The target is a laminin G domain protein from Strongyloidea, and the sequence shown may be one domain of it.

Target sequence: MHFSGLSYLEFKNEEHMNQITGDSLNMEINFKLSNSTGDDGLPKTQLLAFSGENGISGDFFRLLITQDREIQVMMNLGSGLVSLTHPSKLITSRWTRVEIVRKRRQVTLSVNDATPITTIAPGDSEQLNVYKGLFIGGMPPDSQHLDGFRGCIESIALGTVLLDHPKQATNAINIQDCDL

Starting binder, an antibody Fv with heavy (VH) and light (VL) chains: VH: DVQLQESGPSLVKPSQTLSLTCSVTGDSIDDEPESWIRKFPGNRLEYMGYVFGEGDKDYNPSLKSRISITRDTSKNQYYLDLNSVTTEDTATYYCANYQLQYWGQGTLVTVSA VL: DIVLTQSPATLSVTPGNSVSLSCRASQSLRGNIHWYQQKSHESPRLLIKFSKFLVSGIPSRFSGSGSGTDFTLSINSVETEDFGMYFCQQSFDSDNTFGGGTKLEIK

Predicted structure:
Amino acid sequence: MHFSGLSYLEFKNEEHMNQITGDSLNMEINFKLSNSTGDDGLPKTQLLAFSGENGISGDFFRLLITQDREIQVMMNLGSGLVSLTHPSKLITSRWTRVEIVRKRRQVTLSVNDATPITTIAPGDSEQLNVYKGLFIGGMPPDSQHLDGFRGCIESIALGTVLLDHPKQATNAINIQDCDL
Amino acid sequence: DVQLQESGPSLVKPSQTLSLTCSVTGDSIDDEPESWIRKFPGNRLEYMGYVFGEGDKDYNPSLKSRISITRDTSKNQYYLDLNSVTTEDTATYYCANYQLQYWGQGTLVTVSA
Amino acid sequence: DIVLTQSPATLSVTPGNSVSLSCRASQSLRGNIHWYQQKSHESPRLLIKFSKFLVSGIPSRFSGSGSGTDFTLSINSVETEDFGMYFCQQSFDSDNTFGGGTKLEIK
């Protein structure tokens, strides 16, 4: 699935949302970052995934590529911010595997075969309460502050569910095939 | 590149409020939590707290009754207010991103009568 | 509360020799420790993330190791530009606690 920077997938079905809500999350995303830059020729932060009830206020989950080409996951379970940025630099035009595993308050971020990094969510909250949907690669223009992802996503594994085709999404905007 | 710059008064009287501004260029403050850190005479660093989103804040417990960190995304700025200062609050104040990778130059604030 | 204890407080070294700086945590950090250098009149500079990952642009003579509660920053063949303060910092919880620092000075 090719993402142009103006592309996104939206998943609203209970089947998909049940894989990310509650006391655990296991997401694996396989993607290839494009060798393109933003409008000013500088690297830009790109959105890979987002789910939140009121933007970043309250419970949310956000996965992004920083301008330094590092993977960052953020979330709030209701008692404060979790933020992990993995030190591995992404290589453009190469496939990258990212895995996010949360078990209650413990969050682990893995990038390819590099040593995983782990943290503990603050406070007593142990559940992610997100119900409005999951966005992949971008969001609608009126909801998005960050650039959309530019590159290819091969697959997203959400717990036991594999997402590898735009027809599985509630909405698929500006998605094309990647030439393999 | 992200660049951060602190600004504000270099001298504050005891019992007043210390107010500092951090200006960010090269990225939006909506992307990541922004932090304040201070360095005391004698080279001790203290993490003061962060702000993120509309309600995600966490303050060092020792400062919690006196500190406020706020933001203005339209100006790409965030702010430190420290109330009821004493001479023990004399320090160099830094703003930084949450990973503490990008730091401002620091601003020395002296609390003196 | 997580406490980071750095030792020694001051380390004197002749350029060309190698050194190790210690950071001990009051509880297991699972590698969530970072190392900074601060020279006079400069902002802190991140050297090592997550115990062992060298930051881009930092010389390869710097390395980090350790696990659990005991962490080490090593400088192989100290250069004159390396003198200054060194701090460890934890991000295992949101307190983001710093150690007390080690001053590296010329012998």

Nothing here has been tested at the bench: the structures are computed, and every effect on binding is a model's prediction. Binder residues carry the prefix H: or L: and are numbered sequentially along each chain; residues without a prefix belong to the target.

The first variant combines two heavy-chain substitutions, H:D27→N in CDR-H1 and H:Y98→V in CDR-H3. In the parent, H:D27 makes only light contact with target T45 and Q67, while the ring of H:Y98 packs against S83. Benchmarked against the parent, the variant is predicted to rank far lower for binding, so the parent stands. The model gives no reliable placement for either new side chain. Valine is smaller than tyrosine and has no ring to lay against S83, but that seems too little to explain so large a drop, and the pair was not separated.

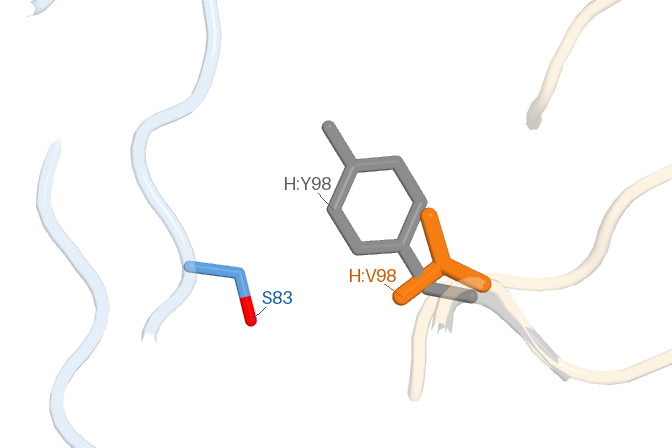
Close-up of H:Y98→V near target S83, with the old side chain gray, the new one orange and target residues blue; the variant is laid onto the parent's pose. Only one of the repeated predictions is pictured each time, with dashes for its possible hydrogen bonds; only those that persist from model to model count as bonds in the text.

The next variant pairs H:D30→F in CDR-H1 with L:N32→D in CDR-L1. H:D30 brushes target I56, R62 and H145; the side chain of L:N32 hydrogen-bonds to the backbone of T118. Status of the pair: predicted affinity is diminished relative to the parent, which is kept. H:F30 now packs on H145, and neighboring H:D31 forms a salt bridge with R62. On the light chain, however, L:D32 only grazes T118, L:F50 no longer packs on L84, and L:F92 loses I120. The likely reason is that these light-chain losses outweigh the heavy-chain gains.

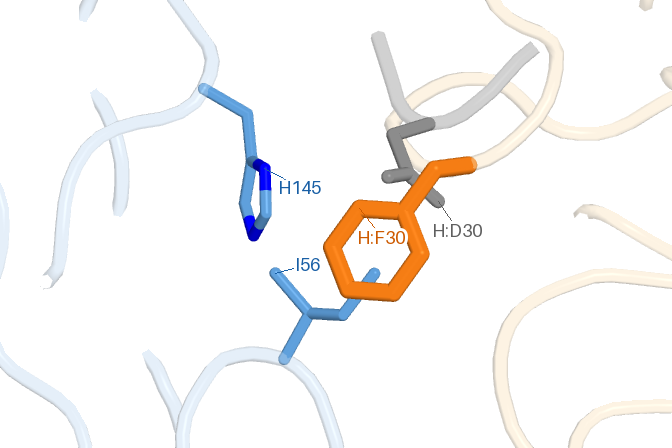
Close-up of H:D30→F, with target I56 and H145 drawn.

Four heavy-chain substitutions come together next: H:D30→P, H:D31→G and H:P33→Q in CDR-H1, and H:E54→R in CDR-H2. H:D31 hydrogen-bonds to R62 through its backbone and packs on L146, H:P33 packs on M74 and L81, H:D30 lies lightly against I56, R62 and H145, and H:E54 touches S57. The effect on target engagement is predicted to be a large reduction, and the parent is unchanged. None of the new residues is placed with confidence. One plausible contributor is H:Q33, whose polar side chain suits the hydrophobic M74 and L81 poorly, though four simultaneous changes leave the blame shared.

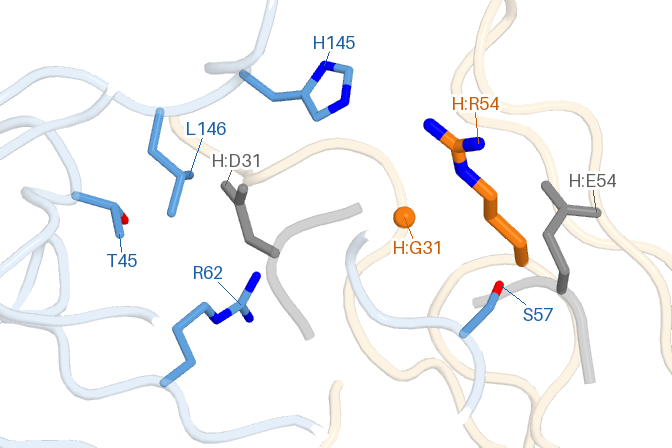
Close-up of H:D31→G and H:E54→R, laid onto the parent's pose, with target T45, S57, R62, H145 and L146 drawn.

Position H:98 returns as H:Y98→S, this time with L:R30→Y in CDR-L1. H:Y98 packs on S83, and L:R30 hydrogen-bonds to Q106. Benchmarked against the parent, this variant is predicted to rank higher for binding, and both substitutions are carried forward. H:S98 has no steady target contact, so losing the tyrosine's packing is evidently tolerated in this pairing. L:Y30 gives up Q106 and packs on T118 instead, L:F53 adds packing on H86, and H:P33 loses its contact with M74. The aromatic ring of L:Y30 may help by offering a broader surface to T118, but the two changes were not tested apart.

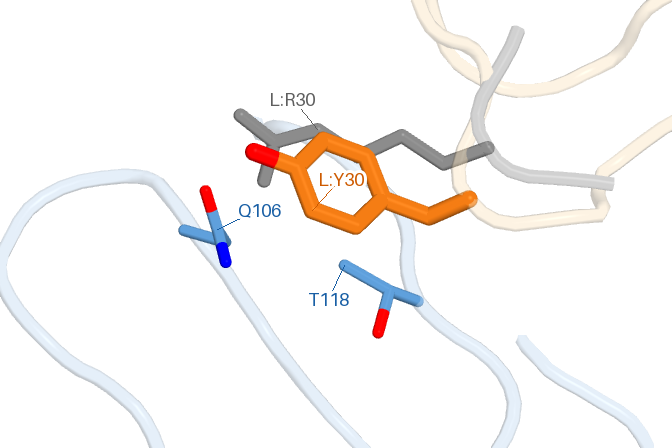
Close-up of L:R30→Y, with target Q106 and T118 drawn.

From this new parent, H:D31→F in CDR-H1 is combined with H:Y102→L in CDR-H3. H:D31 makes a backbone hydrogen bond to R62, and H:Y102 hydrogen-bonds to D68. Status of the pair: predicted affinity is greatly diminished, and the parent stays. H:F31 keeps the backbone bond and adds packing on T45 and L146, while H:L102 has no steady contact. Leucine's side chain cannot hydrogen-bond to D68, but that single loss, set against the gains at H:F31, does not clearly account for a drop of this size.

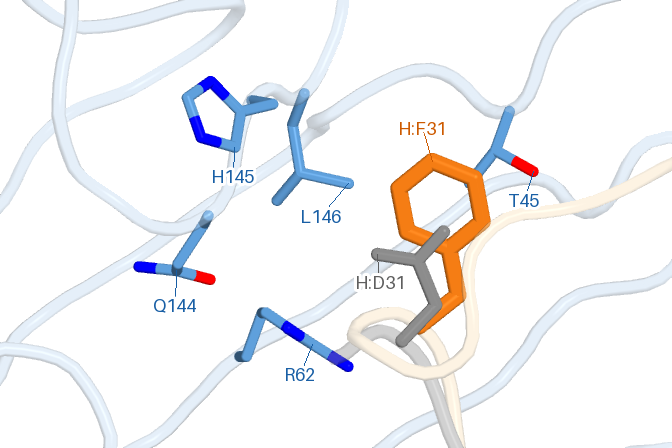
Close-up of H:D31→F, with target T45, R62, Q144, H145 and L146 drawn.

Now H:F52→Q in CDR-H2 is joined by L:K52→T in CDR-L2. H:F52 packs against a hydrophobic patch formed by I56, F60, M74 and L81; L:K52 both hydrogen-bonds to T115 and packs on it. The effect on target engagement is predicted to be strongly negative, and neither substitution is kept. The model cannot settle on a placement for either new residue. Glutamine is polar and has no aromatic ring, so it probably covers the greasy patch badly, although the light-chain change may contribute too.

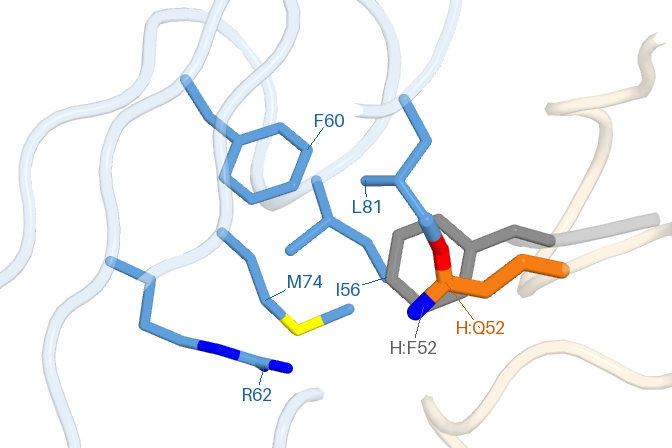
Close-up of H:F52→Q, with target I56, F60, R62, M74 and L81 drawn.

The following variant carries H:P33→I in CDR-H1 and H:D56→N in CDR-H2. In the current parent H:P33 packs on L81, and H:D56 only skims I56 and N76. Benchmarked against that parent, the variant is predicted to rank higher, and both substitutions move into the new parent. H:I33 packs on M74 as well as L81. H:N56 hydrogen-bonds to N76 and to the backbone of I56, and H:D31 trades its backbone bond with R62 for a salt bridge. A larger hydrophobic side chain at H:33 plausibly suits its hydrophobic neighbors, but the improvement belongs to the pair.

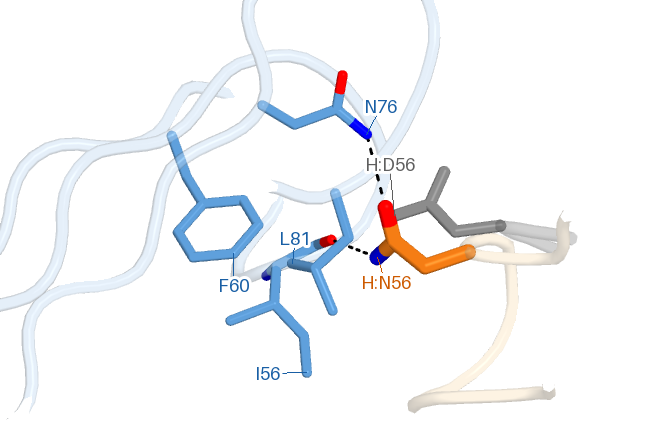
Close-up of H:D56→N, with target I56, F60, N76 and L81 drawn.

Two serines come next, H:D31→S and H:N56→S. H:D31 holds the salt bridge with R62; H:N56 holds the hydrogen bonds to N76 and the backbone of I56. Status of the double substitution: affinity is predicted to fall below the parent's, so the parent remains. H:S31 returns to a backbone hydrogen bond with R62 and packs on L146, but H:S56 finds no steady partner. Elsewhere H:D27 packs on Q67 and H:Y102 bonds to D68, while L:S91 and L:F92 lose backbone hydrogen bonds to T119 and L:F92 stops packing on T118. Serine's shorter side chain probably cannot replace what H:N56 does.

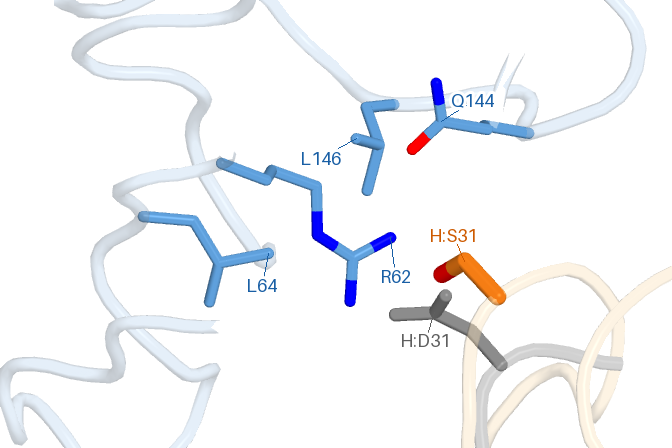
Close-up of H:D31→S, with target R62, L64, Q144 and L146 drawn.

A broader variant makes four substitutions: H:D31→N, H:Q99→E in CDR-H3, L:G31→L in CDR-L1 and L:F92→L in CDR-L3. H:D31 has its salt bridge with R62, H:Q99 lightly touches L84 and T85, and L:G31 has no steady contact. L:F92 is busier, packing on T118, T119 and I120 and bonding through its backbone to T119 and I120. The effect on target engagement is predicted to be an improvement, and all four substitutions are carried forward. H:N31 bonds to R62 through its backbone, and H:E99 hydrogen-bonds to S83 and T85. L:L31 adds slight contact with T115 and P116, while L:L92 keeps only light contact with T119 and I120. H:D27 now packs on Q67, H:Y102 bonds to D68 and L:Y30 reaches I120, though L:S91 loses its backbone bond to T119. The new polar contacts of H:E99 with S83 and T85 may help offset the light-chain losses; no single change can be credited.

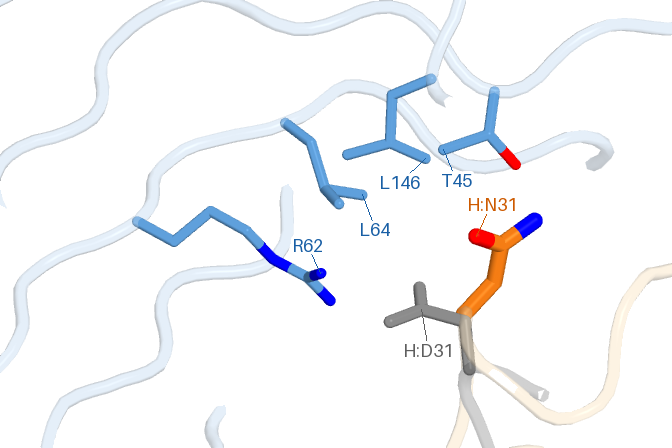
Close-up of H:D31→N, with target T45, R62, L64 and L146 drawn.

On this parent, H:E99→D and H:Q101→K in CDR-H3 are combined with L:Y30→L and L:N32→S in CDR-L1. H:E99 bonds to S83 and T85, H:Q101 grazes D68, L:Y30 packs on T118 and I120, and L:N32 hydrogen-bonds to the backbone of T118. Benchmarked against the parent, the variant is predicted to rank far lower, and the parent holds. H:K101 does gain a salt bridge with D68, H:F52 packs on R62, and L:S32 preserves the bond to T118. But H:D99 keeps only T85, L:L30 keeps only T118, and L:K49 loses its salt bridge with E70. Aspartate is shorter than glutamate, which may explain the lost contact with S83; the full drop is a joint result.

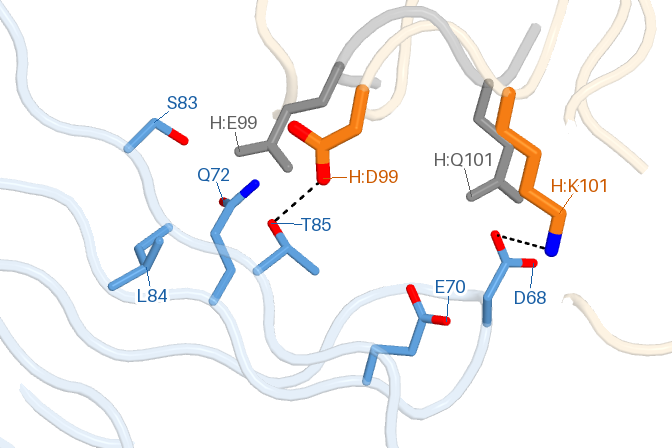
Close-up of H:E99→D and H:Q101→K, with target D68, E70, Q72, S83, L84 and T85 drawn.

Another set of four follows: H:G26→F and H:I33→M in CDR-H1, H:Y50→F in CDR-H2 and L:F50→L in CDR-L2. H:G26 lightly touches Q67, H:I33 packs on M74 and L81, H:Y50 packs on L81, and L:F50 packs on L84, P87 and I117. Status of the set: predicted affinity is far below the parent's, and none is retained. H:F26 and H:F50 keep their predecessors' contacts, but H:M33 loses M74. L:L50 holds I117 and gains T119 while giving up L84 and P87. H:D30 now engages H145 and H:F52 packs on F60, but H:D27 leaves Q67 and L:K52 leaves T115. Losing the aromatic ring at L:50 is one likely contributor among several.

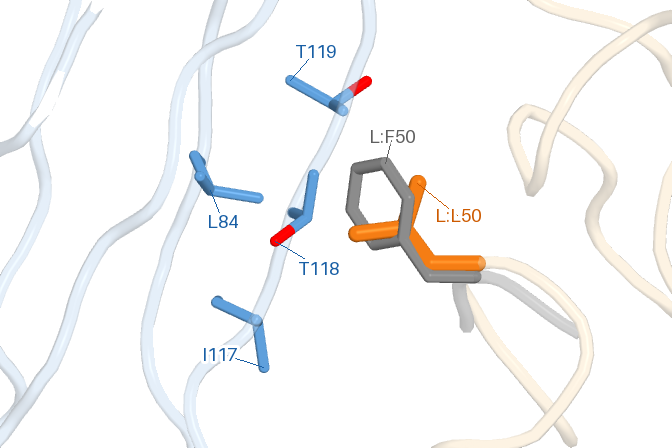
Close-up of L:F50→L, with the old binder laid onto the new pose and target L84, I117, T118 and T119 drawn.

H:F52→Y is then paired with L:Y30→T. H:F52 packs on I56, M74 and L81, and L:Y30 packs on T118 and I120. The effect on target engagement is predicted to be a reduction, so the parent is kept. H:Y52 retains all the packing and adds a hydrogen bond to R62, while H:N31 loses its backbone bond to that same residue. L:T30 merely skims T118. The small threonine offers far less surface than tyrosine, which may be the larger part of the loss.

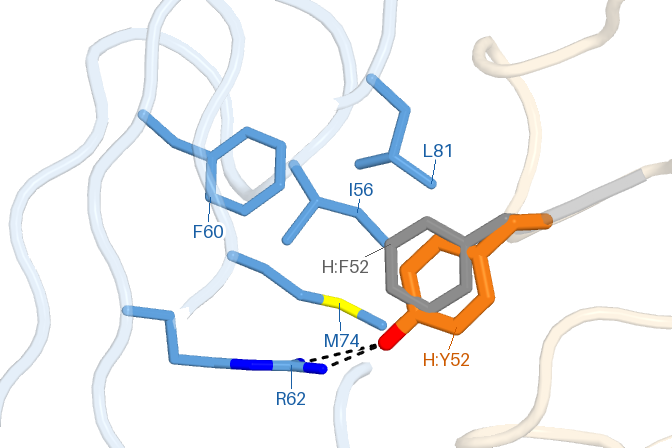
Close-up of H:F52→Y, with target I56, F60, R62, M74 and L81 drawn.

The next variant changes only CDR-L2, with L:F50→L and L:F53→L. L:F50 packs on L84, P87 and I117; L:F53 packs on H86, P87 and T115. Benchmarked against the parent, the variant is predicted to rank far lower, and the parent stands. Neither leucine is placed reliably. Leucine is still hydrophobic, so greasiness alone does not seem to be enough here; the broad aromatic rings probably matter, though the pair does not show which counts more.

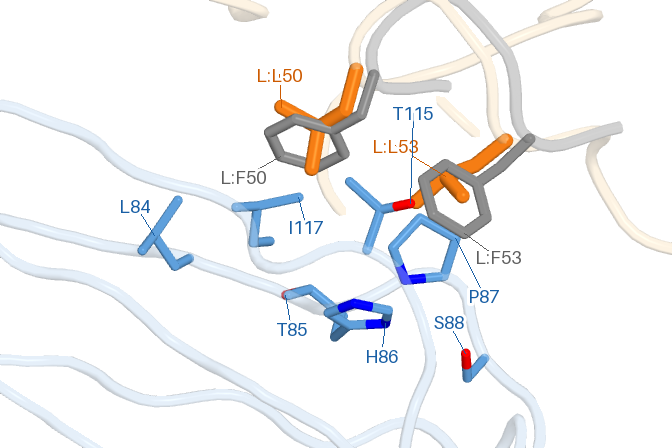
Close-up of L:F50→L and L:F53→L, laid onto the parent's pose, with target L84, T85, H86, P87, S88, T115 and I117 drawn.

Back on the heavy chain, H:G53→L in CDR-H2 is tried with H:Y102→H in CDR-H3. H:G53 slightly touches I56, and H:Y102 hydrogen-bonds to D68. Status of the pair: predicted affinity is about the same as the parent's, and the parent is retained. H:L53 packs on I56, and H:E54 also packs there and hydrogen-bonds to the backbones of I56 and S57. Against this, H:H102 has no steady contact, and bonds from H:N31 to R62, H:N56 to N76 and H:E99 to S83 disappear. Gains and losses appear to offset each other.

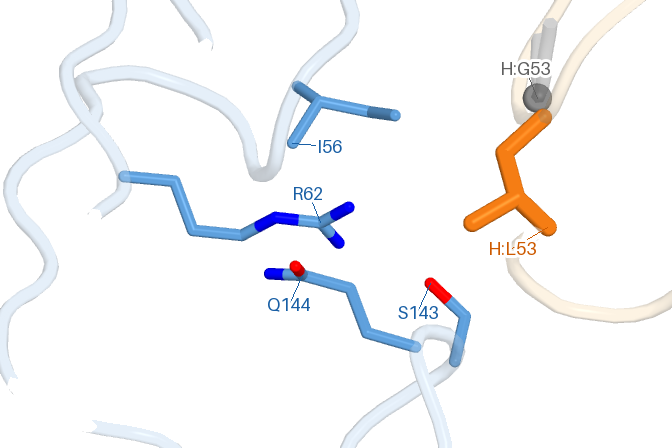
Close-up of H:G53→L, with target I56, R62, S143 and Q144 drawn.

Finally, L:K49→I, a framework position, is combined with L:F53→R. L:K49 forms a salt bridge with E70 and packs on P87; L:F53 packs on H86, P87 and T115. The effect on target engagement is predicted to be a severe reduction, and the parent is unchanged. Neither new side chain has a dependable placement. Isoleucine is uncharged and cannot form a salt bridge with E70, which probably accounts for part of the loss.

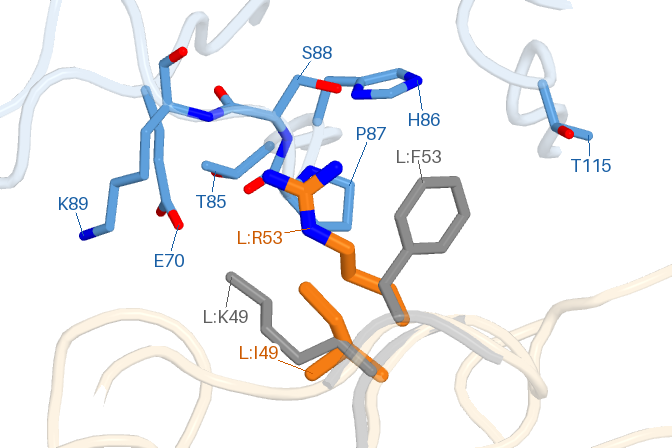
Close-up of L:K49→I and L:F53→R, laid onto the parent's pose, with target E70, T85, H86, P87, S88, K89 and T115 drawn.

The overall best is therefore the variant that introduced H:N31, H:E99, L:L31 and L:L92, on top of the earlier H:S98, L:Y30, H:I33 and H:N56. It is predicted to rank far above the starting design.

Final binder: VH: DVQLQESGPSLVKPSQTLSLTCSVTGDSIDNEIESWIRKFPGNRLEYMGYVFGEGNKDYNPSLKSRISITRDTSKNQYYLDLNSVTTEDTATYYCANSELQYWGQGTLVTVSA VL: DIVLTQSPATLSVTPGNSVSLSCRASQSLYLNIHWYQQKSHESPRLLIKFSKFLVSGIPSRFSGSGSGTDFTLSINSVETEDFGMYFCQQSLDSDNTFGGGTKLEIK

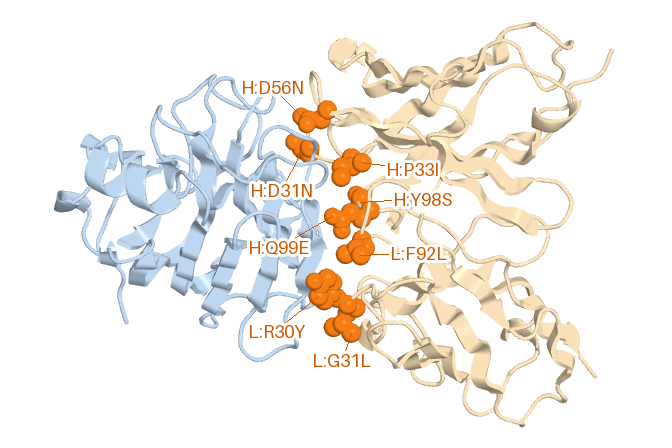
The whole final complex, with the target pale blue, the binder pale orange and the side chains that differ from the start shown as orange spheres.

For this target, the predictions favor a hydrophobic core flanked by well-matched polar contacts. On the heavy chain, H:33 and H:52 cover I56, M74 and L81. Isoleucine is the favored choice at H:33 and phenylalanine at H:52; glutamine at either position appears only in variants that fall far behind, and tyrosine at H:52 keeps the packing without a predicted gain. On the light chain, L:50 and L:53 favor phenylalanine against L84, H86, P87, T115 and I117, and L:30 favors tyrosine against T118 and I120.

Around that core, the predictions favor side chains that can answer the target's polar groups: lysine at L:49 for E70 and at L:52 for T115, asparagine at L:32 for the backbone of T118 and at H:56 for I56 and N76, and glutamate at H:99 for S83 and T85. The contact between H:Y102 and D68 looks useful but not essential, since histidine loses it in a variant that ranks level. H:98 tolerates serine, while the poor showing with valine remains unexplained.

What to avoid, on these predictions, is polar or charged side chains against the hydrophobic patches, aliphatic replacements for the light-chain aromatics, and shortened side chains where a hydrogen bond is being made. Most of these lessons come from substitutions made together, so each is best treated as a hypothesis to test one position at a time.